Interviewer: The target is a BON domain-containing protein from Planctomycetota.

Target sequence: MQEESQSTDLCDRVQASLDRIVDISDFVCEQMSEGHVTISGRVASREESLMCGITARVIPGVSRVVNRIKARRQR

Starting nanobody, numbered sequentially along the chain: EVQLVESGGGVVQPGGSLRLSCAASGSSFSTNTMAWYRQAPGKQRELVALITPAGIPASADSVKGRFTISRVNAKDTVYLQMNSLRPEDTALYYCYMLRKVGGEELPYWGQGTLVTVSS

A model of the two together, with the target as the first chain:
Amino acid sequence: MQEESQSTDLCDRVQASLDRIVDISDFVCEQMSEGHVTISGRVASREESLMCGITARVIPGVSRVVNRIKARRQR
Amino acid sequence: EVQLVESGGGVVQPGGSLRLSCAASGSSFSTNTMAWYRQAPGKQRELVALITPAGIPASADSVKGRFTISRVNAKDTVYLQMNSLRPEDTALYYCYMLRKVGGEELPYWGQGTLVTVSS
Repeated sequence: MQEESQSTDLCDRVQASLDRIVDISDFVCEQMSEGHVTISGRVASREESLMCGITARVIPGVSRVVNRIKARRQR
Repeated sequence: EVQLVESGGGVVQPGGSLRLSCAASGSSFSTNTMAWYRQAPGKQRELVALITPAGIPASADSVKGRFTISRVNAKDTVYLQMNSLRPEDTALYYCYMLRKVGGEELPYWGQGTLVTVSS
């Protein structure tokens, strides 16, 4: 019923780069296939969510990003 | 063929400034995300800053407030203005383009320009 994840090396690089660019809480990166990542978490604004997807896409080894990072309300 | 040529590196004292340039040829520059990476001796290559086709920048926390990325699409050129330089900024700085070709996005790298911050 459950598939084992084989590698997180790409996701380690994605996380390291995003942590340097945007403050993300509850960040999760999952490699769906070679070069394919899904990222999720919470950021302060919609602009920061969009920037997360752009930043992930420029990381060497990433060919496709599914961006599920959500913006928090400021309250 | 896409070529990226960096220039503007050199030796500078701590607190000094440098402006790096990266001229692109052989591509539709204006539609591509551009970035600067750097690699210090013994370290992995790291993202310094990026700029979208629309001109929206982002920078690594370690350089925010000191480095500014910009682009001039009419010149097919991206820049990195580096102020308040510190010894830890010493690295080979690479220009990077994420070039759209049909339905694909392909990475391109320059050869690098060396920045040395020392007395």

Designer: All structures and binding outcomes here are computed, and none has been measured.

Interviewer: Does the Y96W, E105Q variant enhance binding to the target?

Designer: No, it reduces predicted binding. In the parent's CDR3, Tyr96 hydrogen-bonds to the backbone of target Val58, and Glu105 forms a salt bridge with target Arg57. Tryptophan lacks the hydroxyl and glutamine the charge. The variant has no reliable pose, and either mutation could be responsible.

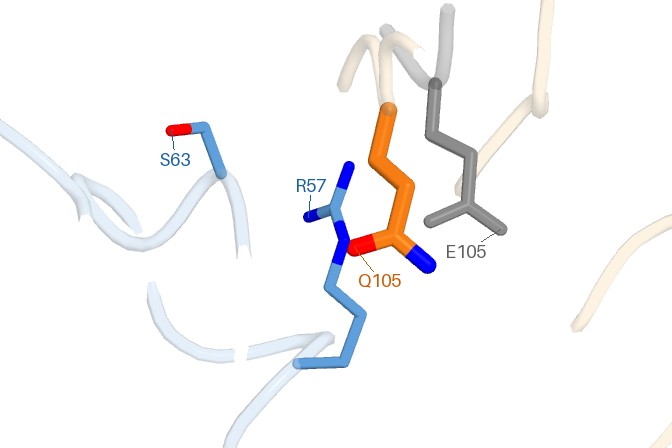
E105Q near target Arg57 and Ser63, overlaid on the parent's pose, with the old side chain gray, the new one orange and target residues blue. Only one of the repeated predictions is pictured each time, with dashes for its possible hydrogen bonds; the text counts only contacts that most of the models share.

Interviewer: Should I prioritize T52H when choosing which binders to make?

Designer: No, predicted binding falls. Thr52 in CDR2 rests against target Ile54, while the histidine variant cannot be placed with confidence. The larger ring may not fit there.

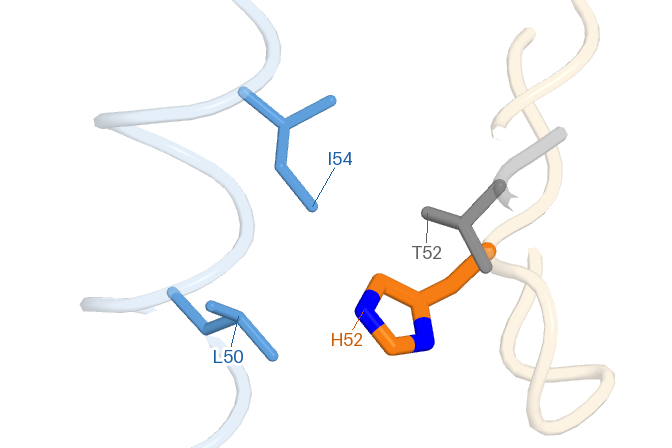
T52H beside target Leu50 and Ile54.

Interviewer: How would L50I change the binder's engagement with the target?

Designer: It strengthens predicted engagement and becomes the parent. Leu50 in CDR2 touches target Met51, Ile54 and Thr55; isoleucine trades Met51 for Val58. Branching nearer the backbone may suit this largely hydrophobic helix face in the current design.

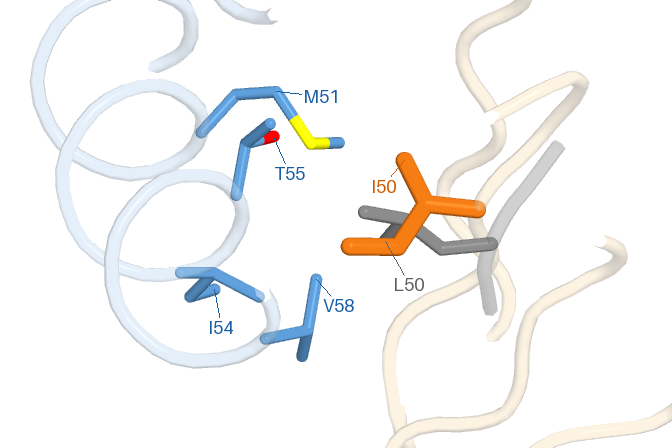
L50I with target Met51, Ile54, Thr55 and Val58.

Interviewer: Does combining T33I and I56W enhance binding?

Designer: Yes, predicted binding improves, and both carry forward. In CDR1, Thr33 touches target Ile54, and isoleucine reaches Val58 too. In CDR2, position 56 shifts from target Glu47 to target Leu50. Binder Tyr96 regains its hydrogen bond to Val58, though Ile50 leaves target Thr55 and Glu105 loses a backbone hydrogen bond to Arg57. Added hydrophobic coverage plausibly helps, but I cannot divide the credit.

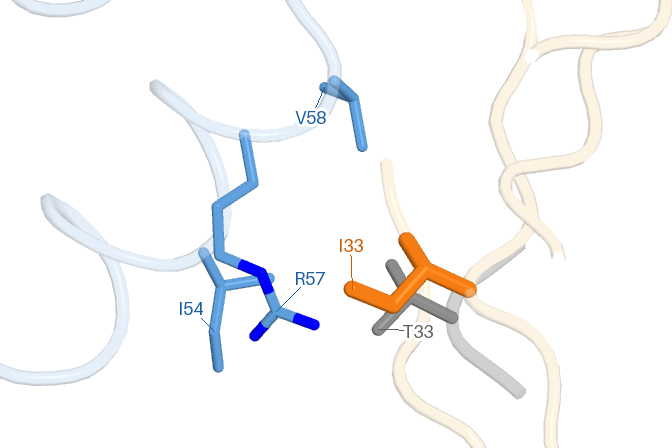
T33I with target Ile54, Arg57 and Val58.

Interviewer: Should I prioritize L98P?

Designer: Yes, predicted binding rises, making this the parent. Leu98 in CDR3 contacts target Arg57 and Val58; proline keeps only Val58. Binder Ala35 now meets Val58, Trp56 reaches target Ile54, and Ile50 moves from Ile54 to Thr55. The Tyr96 hydrogen bond and Glu105 salt bridge both disappear, so neither seems essential. Proline may restrain the loop in a shape that seats the hydrophobic surface better.

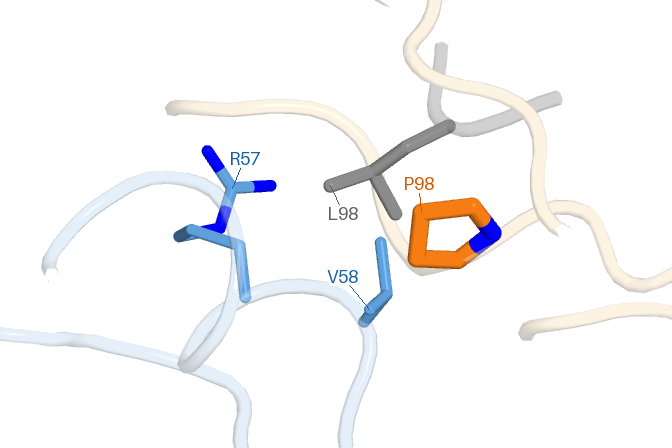
L98P beside target Arg57 and Val58.

Interviewer: How would T52H change engagement in this parent?

Designer: It greatly weakens predicted engagement. Thr52 still lies against target Ile54, and histidine again leaves the pose uncertain. Seeing this in two backgrounds suggests that the site favors the compact side chain.

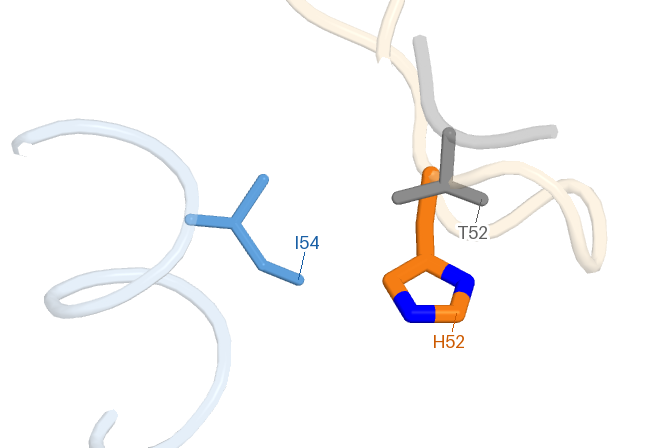
T52H next to target Ile54.

Interviewer: Does the N32S, I50L variant enhance binding?

Designer: Yes, it enhances predicted binding, and both mutations stay. Position 32 in CDR1 makes no consistent target contact with either residue. Restoring binder Leu50 keeps target Met51 and Thr55 but gives up Val58, while Ile33 loses target Ile54. These contacts don't explain the gain. Serine may act indirectly, or the preference at position 50 may have shifted with its neighbors.

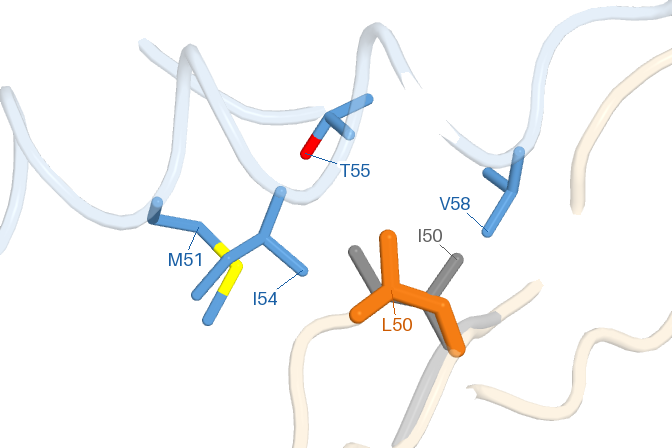
I50L with target Met51, Ile54, Thr55 and Val58.

Interviewer: Should I prioritize I33L?

Designer: There is no particular reason to; predicted binding is about the same, so Ile33 stays. Leucine keeps target Val58 and adds Ile54 and Arg57, and binder Leu50 also reaches Val58. Touching more residues does not necessarily make a better interface.

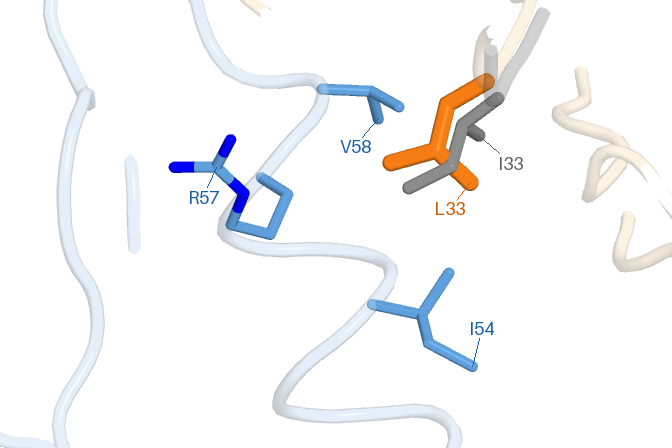
I33L with target Ile54, Arg57 and Val58.

Interviewer: How would A35F change engagement?

Designer: It sharply weakens modelled engagement. Ala35 in CDR1 sits against target Val58, and with phenylalanine no dependable pose emerges. The ring probably fills space that the valine needs.

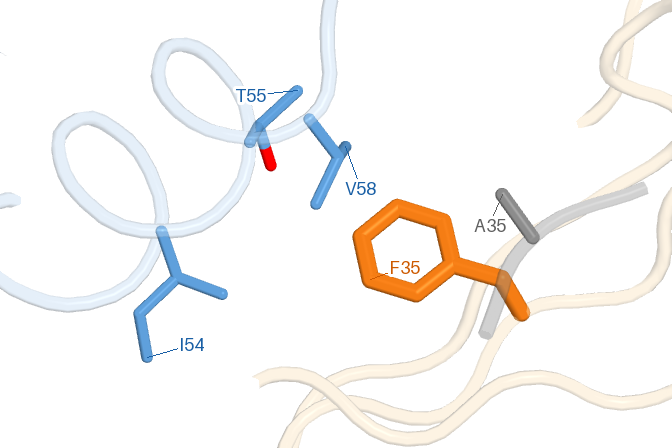
A35F near target Ile54, Thr55 and Val58.

Interviewer: Does L50G enhance binding?

Designer: No, it greatly reduces predicted binding. Glycine removes the side chain that covers target Met51 and Thr55, and the binder's placement becomes uncertain. It likely leaves a cavity that either leucine or isoleucine fills.

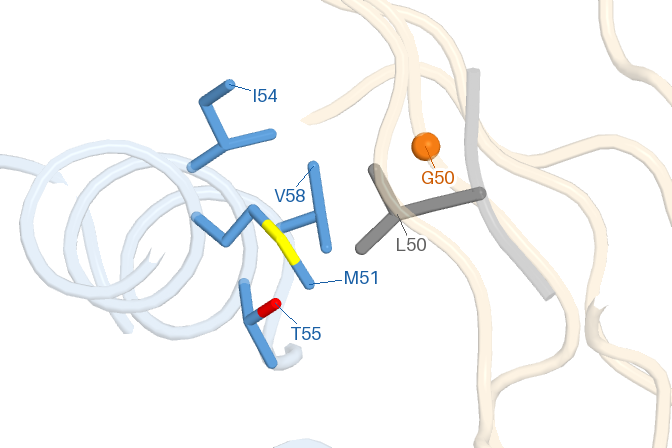
L50G with target Met51, Ile54, Thr55 and Val58.

Interviewer: Should I prioritize A35D?

Designer: No, predicted binding falls steeply, with no trustworthy pose. Aspartate would put a charge where alanine meets target Val58, and burying it unpaired is costly. Together with phenylalanine, this suggests the position needs to be both small and uncharged.

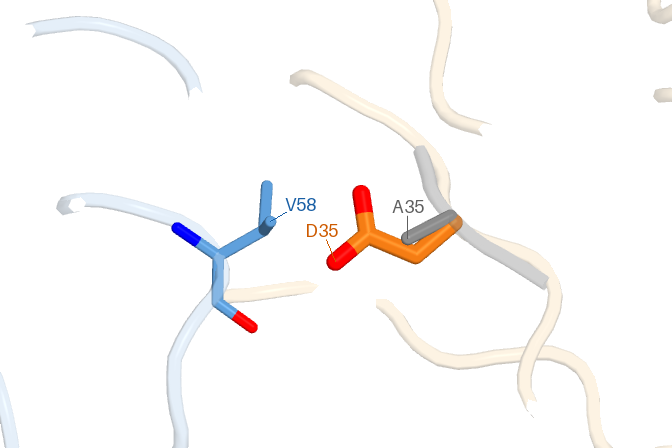
A35D beside target Val58, overlaid on the parent's pose.

Interviewer: How would W56V change engagement?

Designer: It weakens predicted engagement substantially. Trp56 spreads across target Glu47, Leu50, Met51 and Ile54, whereas valine only grazes Met51. Binder Leu50 also slips from Met51 to Val58. Valine is hydrophobic too, so the broad reach of the indole ring seems to be what matters.

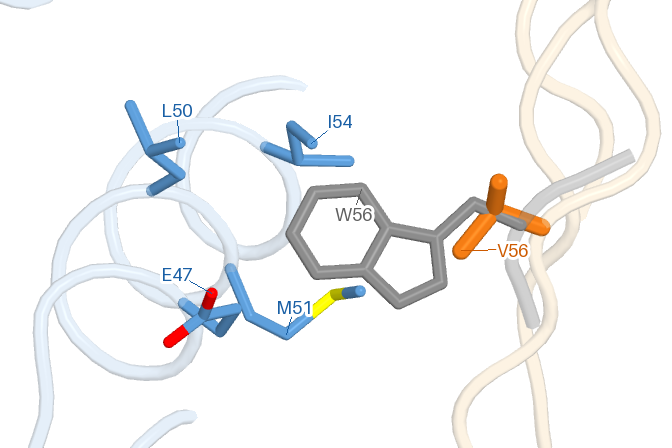
W56V with target Glu47, Leu50, Met51 and Ile54.

Interviewer: Does Y96N enhance binding?

Designer: No, predicted binding is far weaker. Tyr96 lies against target Val58 and Pro60, and the asparagine variant has no convincing pose. A short amide can hydrogen-bond, but probably cannot replace the ring's packing where the target helix turns into a loop.

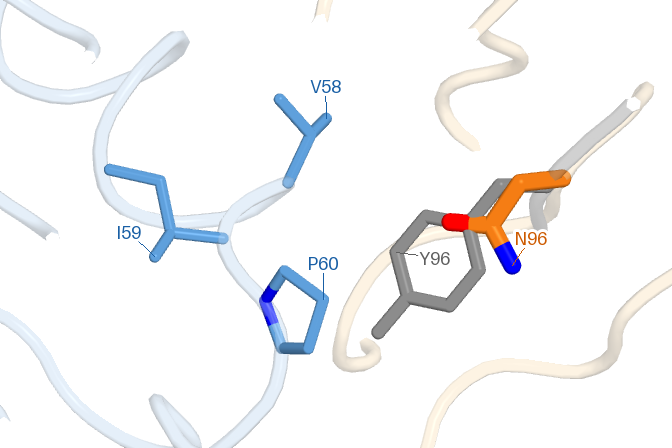
Y96N near target Val58, Ile59 and Pro60, overlaid on the parent's pose.

Interviewer: Should I prioritize I33V?

Designer: No, predicted binding drops a long way. Valine keeps target Val58 and even adds Ile54, but binder Ala35 loses Val58. The shorter side chain may change how the helix sits, since the longer leucine is tolerated, though the contacts hardly explain so large a drop.

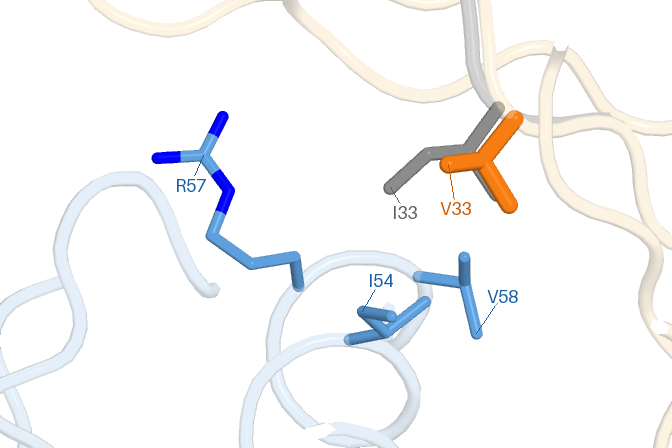
I33V with target Ile54, Arg57 and Val58.

Interviewer: How would P57K with V101H change engagement?

Designer: The pair greatly weakens predicted engagement. Pro57 in CDR2 just brushes target Met51, and lysine finds no lasting contact. In CDR3, Val101 touches target Arg57, and histidine adds Arg64. Binder Leu50 exchanges Met51 for Val58. Losing proline could loosen CDR2, or histidine could sit poorly among arginines; this step cannot separate them.

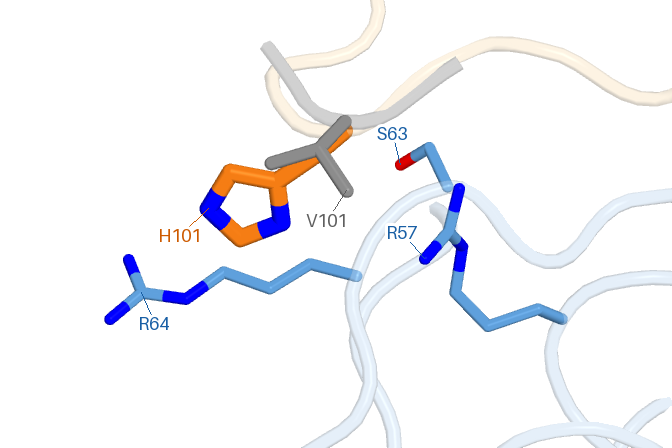
V101H with target Arg57, Ser63 and Arg64.

Interviewer: Does the L50R, Y96R variant enhance binding?

Designer: No, it reduces predicted binding severely, and the pose is unresolved. Binder Leu50 covers target Met51 and Thr55, and Tyr96 covers Val58 and Pro60. Both arginines would bring charge onto largely nonpolar surface, which is probably unfavorable, although neither is tested alone.

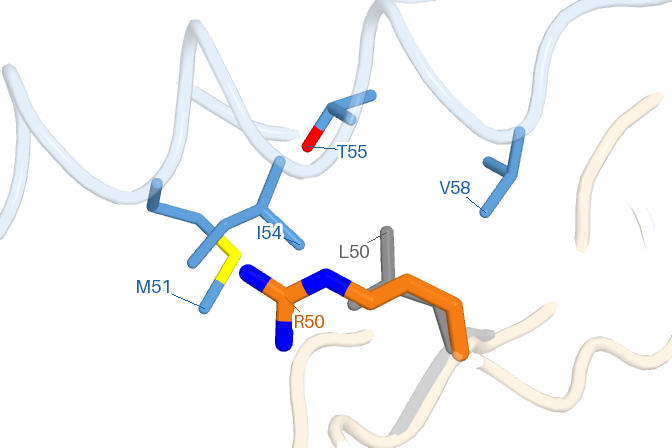
L50R near target Met51, Ile54, Thr55 and Val58, overlaid on the parent's pose.

Interviewer: Which design comes out best overall?

Designer: The parent carrying N32S, T33I, I56W and L98P, with position 50 back to leucine. Its predicted binding is far better than the starting design's, and its interface is modelled with confidence.

Final sequence: EVQLVESGGGVVQPGGSLRLSCAASGSSFSTSIMAWYRQAPGKQRELVALITPAGWPASADSVKGRFTISRVNAKDTVYLQMNSLRPEDTALYYCYMPRKVGGEELPYWGQGTLVTVSS

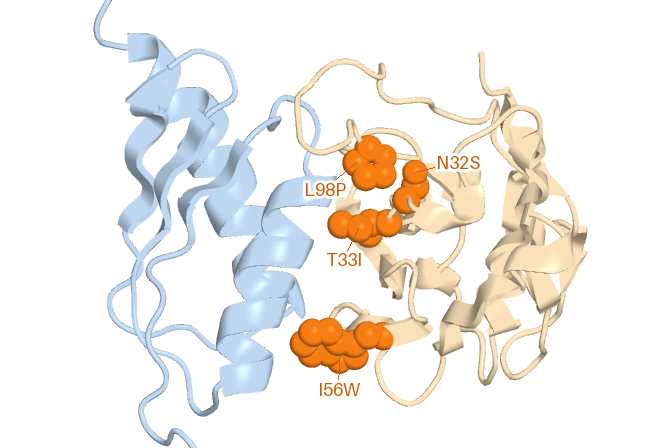
The whole final complex, with the target pale blue, the binder pale orange and side chains that differ from the start as orange spheres.

Interviewer: What does this target want from a binder?

Designer: The predictions favor close hydrophobic packing along the target helix from Glu47 to Val58. Val58 is the focus, surrounded by binder Ile33, Ala35, Leu47, Tyr96 and Pro98. They favor isoleucine or leucine at binder position 33, tiny alanine at 35, tyrosine at 96 and proline at 98. Further along the helix, they favor leucine or isoleucine at 50, compact threonine at 52 and broad tryptophan at 56.

The framework supplies modelled anchors that no step tests. Binder Tyr37 hydrogen-bonds to the target's Val58 backbone and joins Trp109 against Pro60. Binder Glu46 forms a salt bridge with target Arg20, while Asp61 and Lys64 hydrogen-bond to the target backbone at Arg20 and Ile21, respectively.

The predictions argue against bulk at binder positions 35 and 52, smaller side chains at 33, 50, 56 and 96, and charge against the hydrophobic patch. They favor a close fit there over simply adding contacts.